# Designing a minibinder against a hemerythrin-like metal-binding protein

The target is a hemerythrin-like metal-binding protein, with this sequence: MAYTFTKELETGNQLIDSEHRQLIDAINNLLAACSTGKGRAELANTAKFLQDYTARHFGNEEKLQVQYQYPDYVNHKRYHEEFKKVVAGICSKLDKEGPTIALVGEVNSAIAGWLINHIKREDAKVAAHIKGRS

The starting design is: SARERRRLTRRFDRLARRWVALVERLERLMDAGAPPEAIERTRRQIIEVEEQFAETVKELMRA

Computed backbone of the complex, before any changes:
């Protein structure tokens, strides 16, 4: 199992942390499938997960931001919309071209980038803001 | 630092490209009915790269 859910990713918000664990589980499933020659077969499951994740996780987090008057809500929502476009592009390629290892690579890089740039840096700020106000 | 983040990003990109190439090779070996030893060696290389990739991501999260 390549990725582990570490204390560094914990925000302290139970809903947010649960959804981040689901993302890590999904990428680990894809990587494990790739090491057994089943990566292309697992790609549809991963793409479906990302569509559901972006709809559910972003909606839930945005509601928390509104509830707690998060000051940087507009920029945070913009990052969510940009990632939704990335996921939509992956799904479009999957529909038009079918599963390819190149597309599996795109998914891996997209999820890793999201972990580094959004979850670690942006969602932690949201959770800290909520904690400071509750 | 910015220099450290750039170094790690380049490492991330190299590992990701190597991972794709190894996964493609594994599929070719399995399709060709290659000896089990060759398949298992490639499998181990993929796992090693995935571990290095995940460690690089972890370092980038700290940077």
């Amino acid at each position: 199992m390549a990725y582990t859910f570490t204390k560094e990713l914990e925000t302290g918000n139970q809903l947010i942390d649960s959804e981040h664990r689901q993302l890590i589980d999904a990428i680990n499933n894809l990587l494990a499938a790739c090491s057994t020659g089943k990566g292309r077969a697992e790609l549809a499951n991963t793409a479906k997960f990302l569509q559901d994740y972006t709809a559910r996780h972003f909606g839930n987090e945005e509601k928390l931001q509104v509830q707690y008057q998060y000051p940087d809500y507009v920029n945070h929502k913009r990052y969510h919309e940009e990632f939704k476009k990335v996921v939509a592009g992956i799904c479009s390629k999957l529909d038009k071209e079918g599963p390819t290892i190149a597309l599996v690579g795109e998914v891996n890089s997209a999820i890793a980038g999201w972990l580094i740039n959004h979850i670690k840096r942006e969602d932690a700020k949201v959770a800290a803001h909520i904690k400071g106000r509750s | 630092s910015a220099r450290e983040r750039r170094r790690l990003t380049r490492r991330f990109d190299r590992l990701a490209r190597r991972w794709v190439a190894l996964v493609e090779r594994l599929e070719r070996l399995m399709d060709a009915g290659a000896p089990p030893e060759a398949i298992e060696r490639t499998r181990r290389q993929i796992i090693e790269v995935e571990e290095q990739f995940a460690e690089t991501v972890k370092e980038l999260m700290r940077a």

Every structure and binding effect here is a computational prediction, and none is measured by experiment.

## R5L and A63W

Is the design with R5L and A63W likely to gain or lose affinity? It is predicted to gain, and it becomes the template.

On the binder's first helix, Arg5 only grazes target Arg121, while Leu5 has no lasting contact. At the binder's tail, Trp63 keeps the backbone hydrogen bond that Ala63 makes with that same arginine. Removing a positive charge near another may help, but the contacts do not show which swap matters.

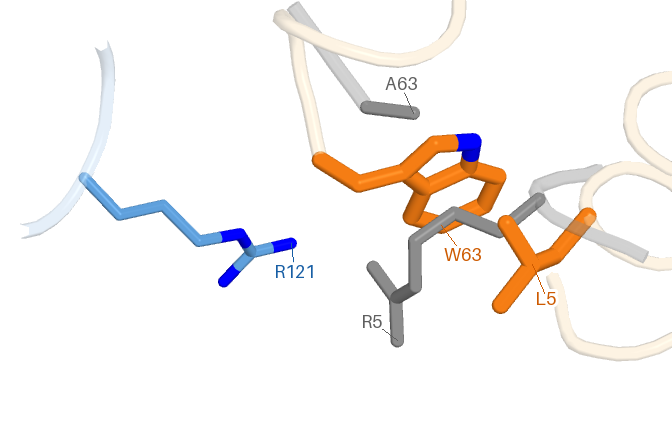
R5L and A63W are shown near target Arg121, with old side chains in gray, new ones in orange and target residues in blue. Throughout, dashed lines are the polar contacts of just the one model drawn; the discussion ignores those that don't recur across predictions.

## W19F, E50I and F53L

Do W19F, E50I and F53L favour binding or disfavour it? The prediction strongly disfavours them, so the template stays.

In the template, binder Trp19 lies against target Leu31, Cys34, Val104 and Asn108. On the binder's second helix, Glu50 rests on target Leu31 and Phe53 on target Ala112. The swaps shrink the aromatic side chains and remove a charge, but the new design cannot be placed reliably, leaving the cause open.

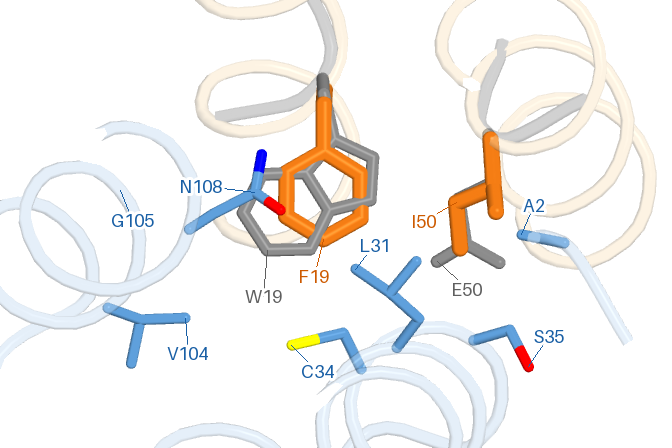
W19F and E50I are overlaid on the template's pose near target Leu31, Cys34, Val104 and Asn108.

## W19V, L26Q and E50F

What verdict describes the predicted binding effect of W19V, L26Q and E50F? Decline, and a steep one; the template is unchanged.

Valine offers much less surface than binder Trp19 spreads across target Leu31 and Cys34. Glutamine makes binder position 26 polar where leucine covers target Ser35, Thr36 and Gly37, and Phe50 brings a bulky ring to the spot beside target Leu31. Any of these could hurt, and no dependable binding pose emerges to separate them.

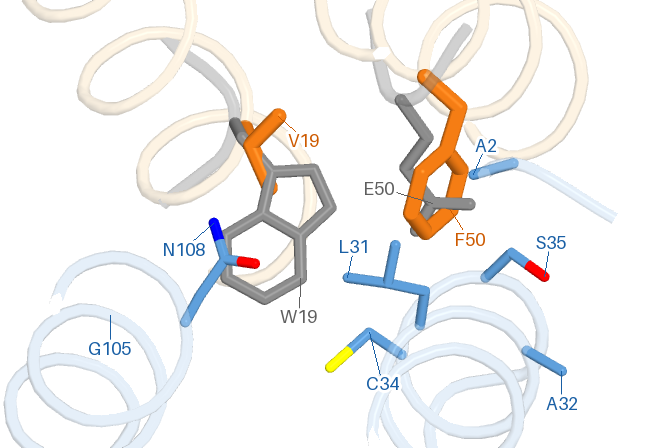
W19V and E50F are superimposed on the template's pose beside target Leu31, Cys34 and Asn108.

## M30H and V57I

If we make M30H and V57I, do we lose affinity? Yes, predicted affinity falls sharply, and we keep the template.

Binder Met30 brushes target Thr36 and Gly37, whereas His30 holds no contact. Binder Val57 sits against target Tyr3 and Ile116, but the larger Ile57 keeps only Tyr3. Binder Glu50 also leaves target Leu31, and binder Phe53 leaves target Ala112. The extra bulk may shift the second helix, though the histidine could contribute too.

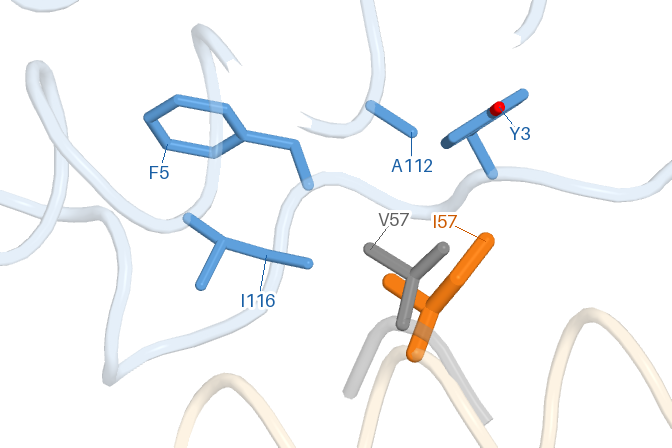
V57I is shown among target Tyr3, Phe5, Ala112 and Ile116.

## R43K, A54I and L60F

Are R43K, A54I and L60F expected to enhance or reduce affinity? They are expected to reduce it greatly, so none is kept.

All lie on the binder's second helix. Arg43 skims target Ser35 and Thr36, Ala54 fits against target Ala2 and Tyr3, and Leu60 leans on target Ile116. Lysine preserves the charge, while isoleucine and phenylalanine add bulk at existing contacts. Crowding is plausible, but the modelled placement is too uncertain to confirm it.

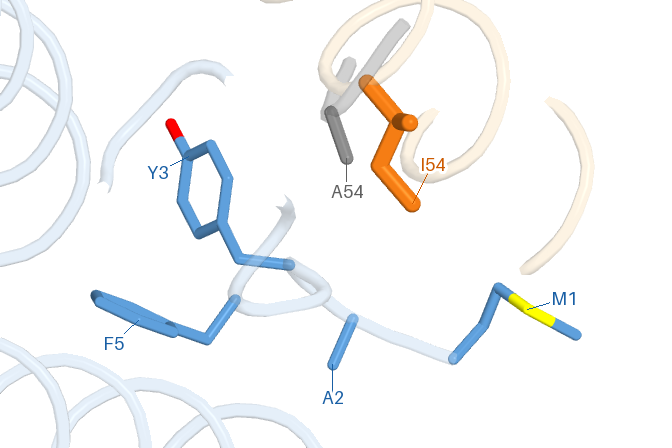
A54I is shown beside target Met1, Ala2, Tyr3 and Phe5.

## E27Y and W63S

Is a gain or a loss of affinity more likely with E27Y and W63S? A large loss is predicted, and the template stands.

Binder Glu27 forms a salt bridge with target Arg40 and touches target Ile101. Tyr27 still contacts these and adds hydrogen bonds to the target backbone at Cys34, Lys38 and Gly39, but it cannot pair charges. Binder Ser63 loses the backbone hydrogen bond to target Arg121. The added contacts apparently do not make up for what is lost.

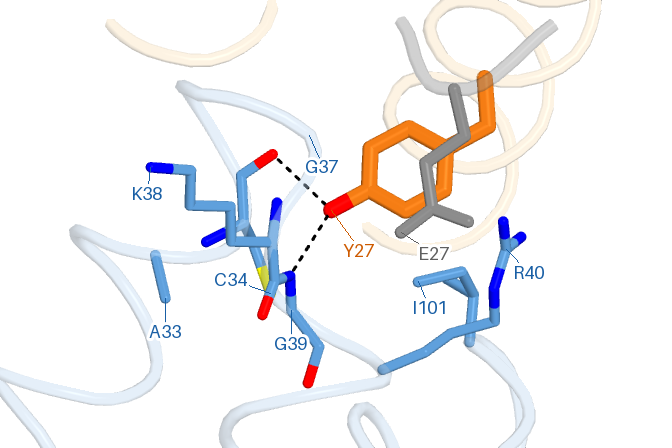
E27Y is shown with target Cys34, Lys38, Gly39, Arg40 and Ile101.

## I47L and E50D

Does the prediction favour I47L and E50D or disfavour them? It disfavours them, and the template carries on.

Binder Leu47 settles against target Ser35, which Ile47 only brushes. Binder Asp50, one carbon shorter than glutamate, scarcely reaches target Leu31, where Glu50 makes steady contact. Since the charge is unchanged, reach may be what matters at position 50, although the leucine's effect is not isolated.

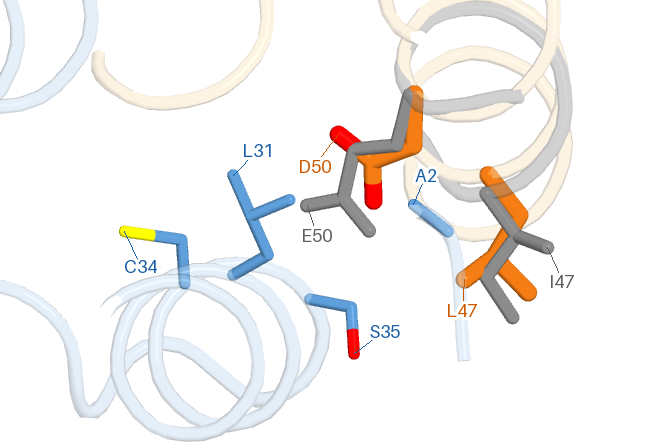
E50D and I47L are shown near target Ala2, Leu31 and Ser35.

## F12P, E27K and V57E

What is the computed effect of F12P, E27K and V57E on binding? Decline, by a wide margin, so the swaps are dropped.

Proline tends to break helices, and it replaces the binder ring that covers target Ala112 and Ile116. Binder Lys27 reverses the charge facing target Arg40. Binder Glu57 puts a charge where valine meets the largely nonpolar target Tyr3 and Ile116. Each is a plausible liability, and the design finds no trustworthy pose.

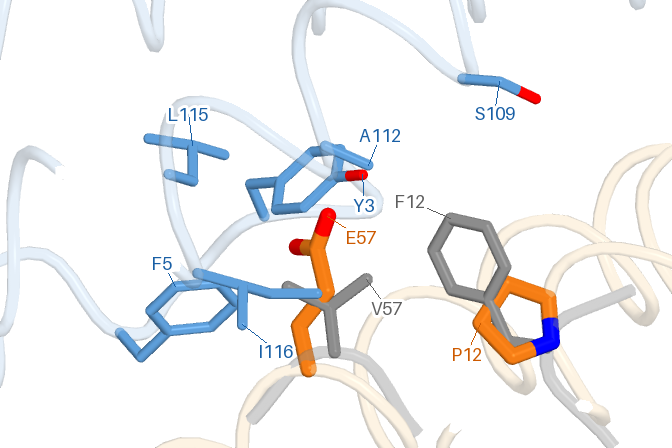
V57E and F12P are laid over the template's pose near target Tyr3, Ser109, Ala112 and Ile116.

## E27S, E50D and F53Y

Do we lose affinity by making E27S, E50D and F53Y? Yes, the predicted drop is large, and the template remains.

Binder Ser27 offers target Arg40 a hydrogen bond in place of a salt bridge, though binder Asp31 takes up the charge pairing. Binder Asp50 loses target Leu31. Binder Tyr53 contacts and hydrogen-bonds to target Tyr3, whereas Phe53 rests on target Ala112. Binder Lys58 also loses its salt bridge to target Glu8. The new polar contacts seem a poor trade.

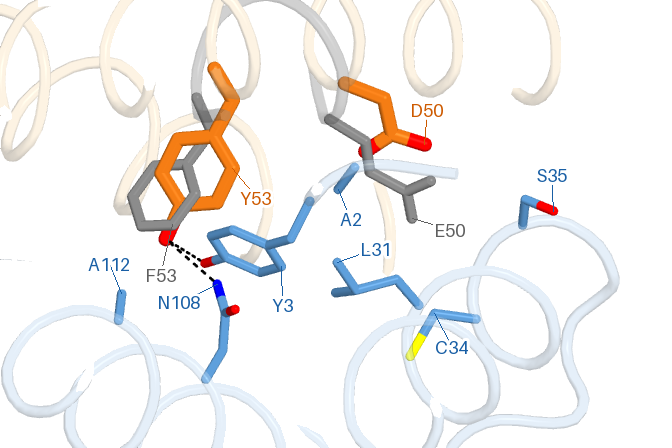
F53Y and E50D are shown with target Ala2, Tyr3, Leu31 and Ala112.

## R43N, I47M and K58R

Should R43N, I47M and K58R be affinity-enhancing or affinity-reducing? They are expected to be strongly reducing and are not carried forward.

Binder Asn43 gains a hydrogen bond to the backbone of target Ser35, while binder Met47 loses isoleucine's light touch there. Binder Lys58 lies on target Phe5 and pairs with target Glu8, but Arg58 only grazes target Thr4 and Glu8. Keeping a charge does not guarantee keeping its salt bridge, and that loss may contribute here.

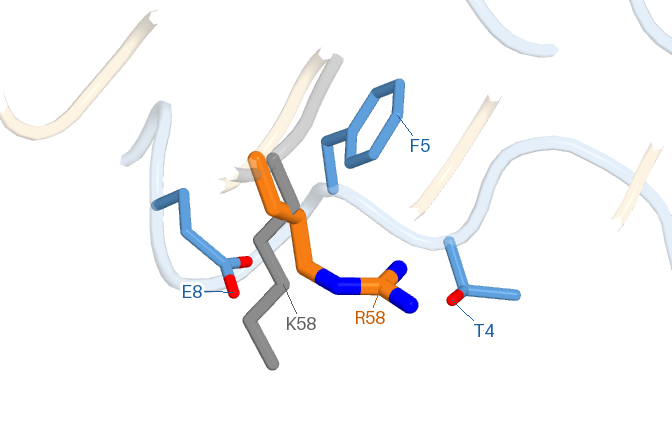
K58R is shown beside target Thr4, Phe5 and Glu8.

## L5R, A54G and M61L

Are L5R, A54G and M61L likely to raise or lower affinity? They are predicted to raise it, giving a new template that still carries Trp63.

The restored binder Arg5 hydrogen-bonds to target Asn117, where Leu5 has no stable partner. Binder Gly54 loosens alanine's contact with target Ala2 and Tyr3, and binder Phe53 now meets Tyr3. Like methionine, binder Leu61 touches target Leu9, Ile116 and Lys120, but it trades Phe5 for Glu8 and adds a backbone hydrogen bond to Lys120. The second helix may sit better, though no single swap can claim the gain.

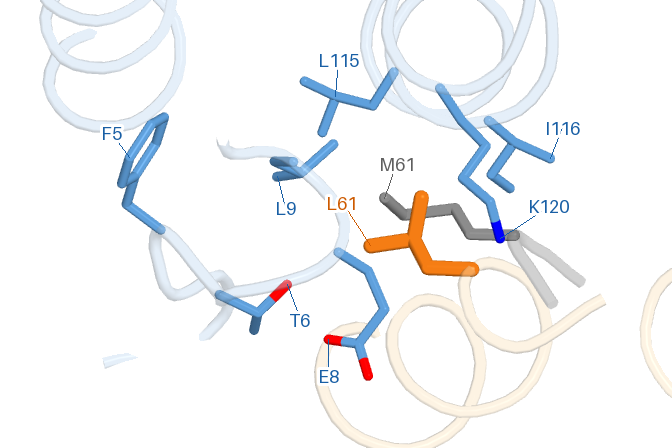
M61L is shown among target Phe5, Glu8, Leu9, Ile116 and Lys120.

## V23F and L60Y

Is binding favoured or disfavoured by V23F and L60Y? It is heavily disfavoured in the prediction, so the new template holds.

Binder Val23 nestles against target Cys34 and Ile101, and binder Leu60 against target Ile116. The swaps put aromatic rings where smaller aliphatic side chains already reach the target. They may be too large, but the model offers no credible arrangement in which to check.

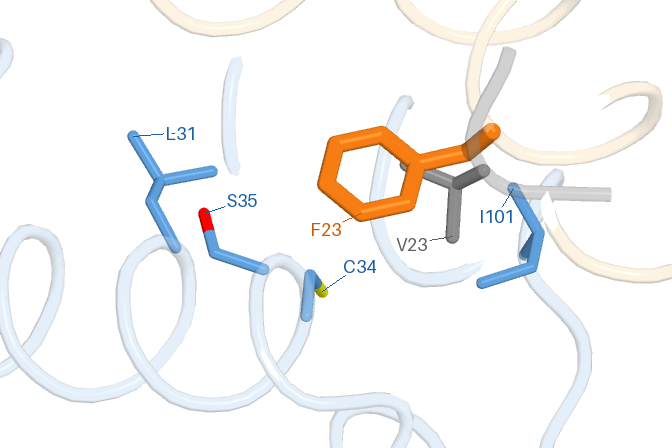
V23F is shown near target Leu31, Cys34, Ser35 and Ile101.

## A16S, W19F and E51A

Which word sums up the modelled binding effect of A16S, W19F and E51A? Improvement; this design becomes the template.

Binder Ser16 lightly touches target Gly105 as well as Ser109, which alanine already skims. Binder Phe19 keeps tryptophan's hold on target Leu31 and Cys34 but gives up Val104. Binder position 51 has no regular contact before or after. These contacts do not explain the gain. They do show that Phe19 can be accommodated, so its earlier poor showing probably depends on the accompanying swaps or the older template.

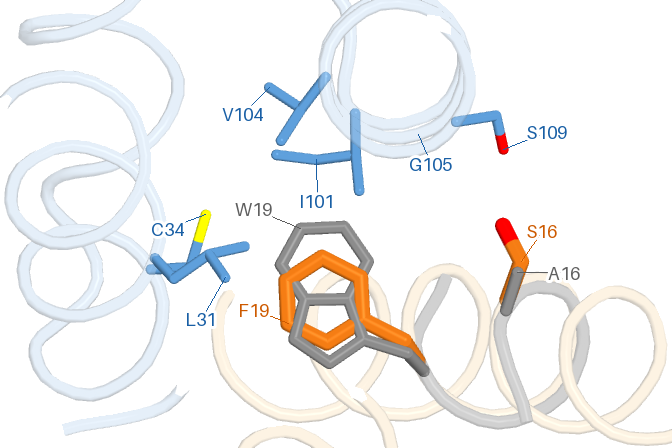
W19F and A16S are shown with target Leu31, Cys34, Val104, Gly105 and Ser109.

## V23Y, R43H and E50Y

If we introduce V23Y, R43H and E50Y, does affinity fall? Yes, it is predicted to fall a long way, and we keep the template.

A ring again replaces binder Val23 beside target Cys34 and Ile101, and another replaces binder Glu50 at target Leu31. Binder His43 shortens a side chain only loosely touching target Ser35 and Thr36. No pose is convincing. As with Phe23, the result suggests limited room at position 23 without proving it.

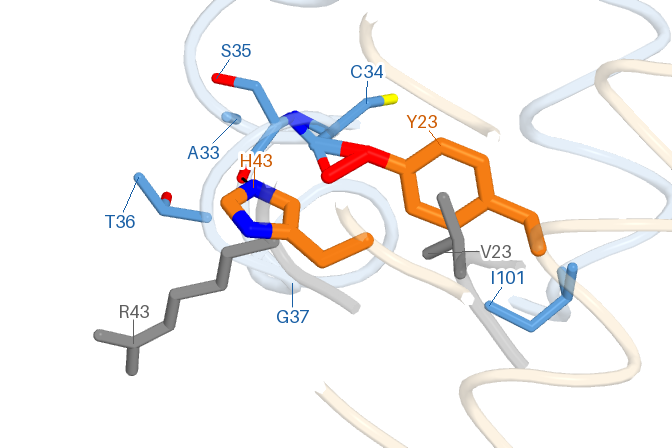
V23Y and R43H are shown near target Cys34, Ser35, Thr36 and Ile101.

## F12S, L26S and L60I

Do we expect F12S, L26S and L60I to enhance or reduce affinity? We expect a large reduction, so the template is retained.

Binder Phe12 covers target Ser109 and Ala112, and binder Leu26 covers target Ser35. The small, polar serines hold on to neither site. Binder Ile60 maintains leucine's contact with target Ile116, so lost packing along the first helix is the likelier cause.

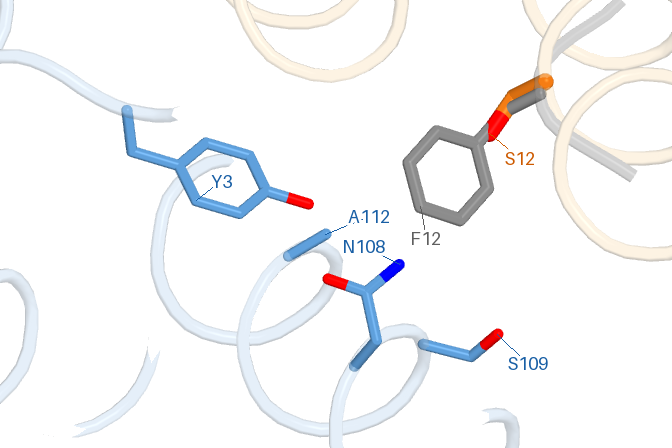
F12S is shown with target Tyr3, Asn108, Ser109 and Ala112.

## F53V and L61F

Is affinity likely to rise or fall with F53V and L61F? It is predicted to fall, and the template stays.

Binder Val53 still meets target Tyr3, though with a smaller side chain. Binder Phe61 keeps target Leu9, Ile116 and the backbone hydrogen bond to Lys120. It gains target Leu115 but no longer presses against Glu8 or Lys120. Either change of shape could loosen the fit.

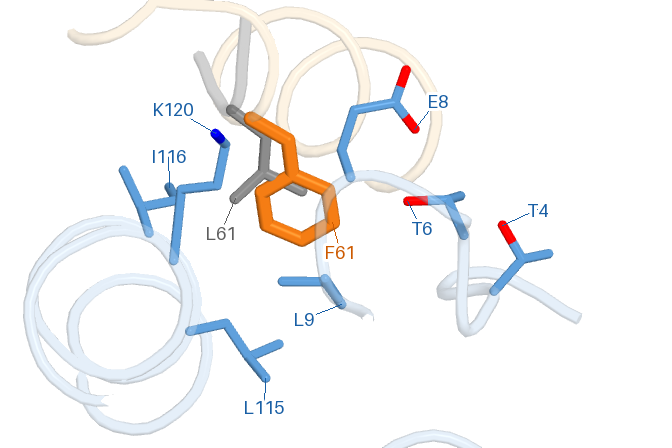
L61F is shown among target Glu8, Leu9, Leu115, Ile116 and Lys120.

## The best design

The best design carries A16S, W19F, E51A, A54G, M61L and A63W. It is predicted to bind far better than the start, with a confidently modelled interface.

Its sequence is: SARERRRLTRRFDRLSRRFVALVERLERLMDAGAPPEAIERTRRQIIEVEAQFGETVKELLRW

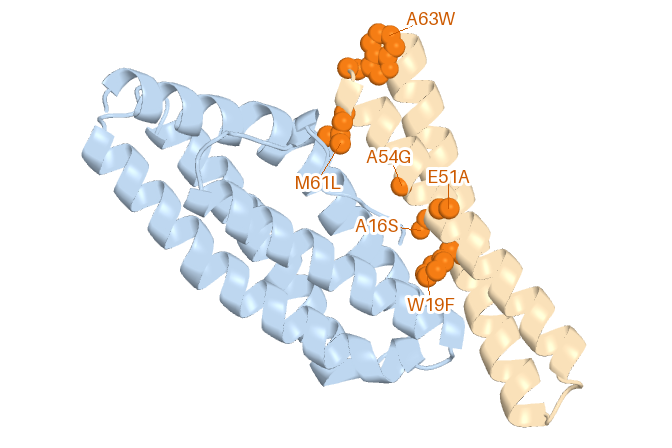
The whole complex is shown with the target in pale blue, the binder in pale orange and side chains that differ from the start as orange spheres.

## What this target wants

On the binder's first helix, the predictions favour aromatic side chains at position 12, over target Ser109 and Ala112, and at 19, over target Leu31 and Cys34. They favour compact Val20 and Val23 against target Ile101, leucine at 26 against target Ser35, and glutamate at 27 to pair with target Arg40.

On the second helix, they favour Ile46 and Ile47 at target Ser35, the reach of Glu50 to target Leu31, and Phe53 at target Tyr3, with a very small residue at 54. Aliphatic Val57, Leu60 and Leu61 gather around target Ile116, with Leu61 also reaching target Leu9 and Lys120.

The predictions discourage rings at binder positions 23, 50 and 60, extra bulk at 54 and 57, serine at 12 and 26, and loss of the negative charge at 27. Added hydrogen bonds do not reliably offset lost packing or salt bridges. Because every design combines swaps, these preferences remain inferences.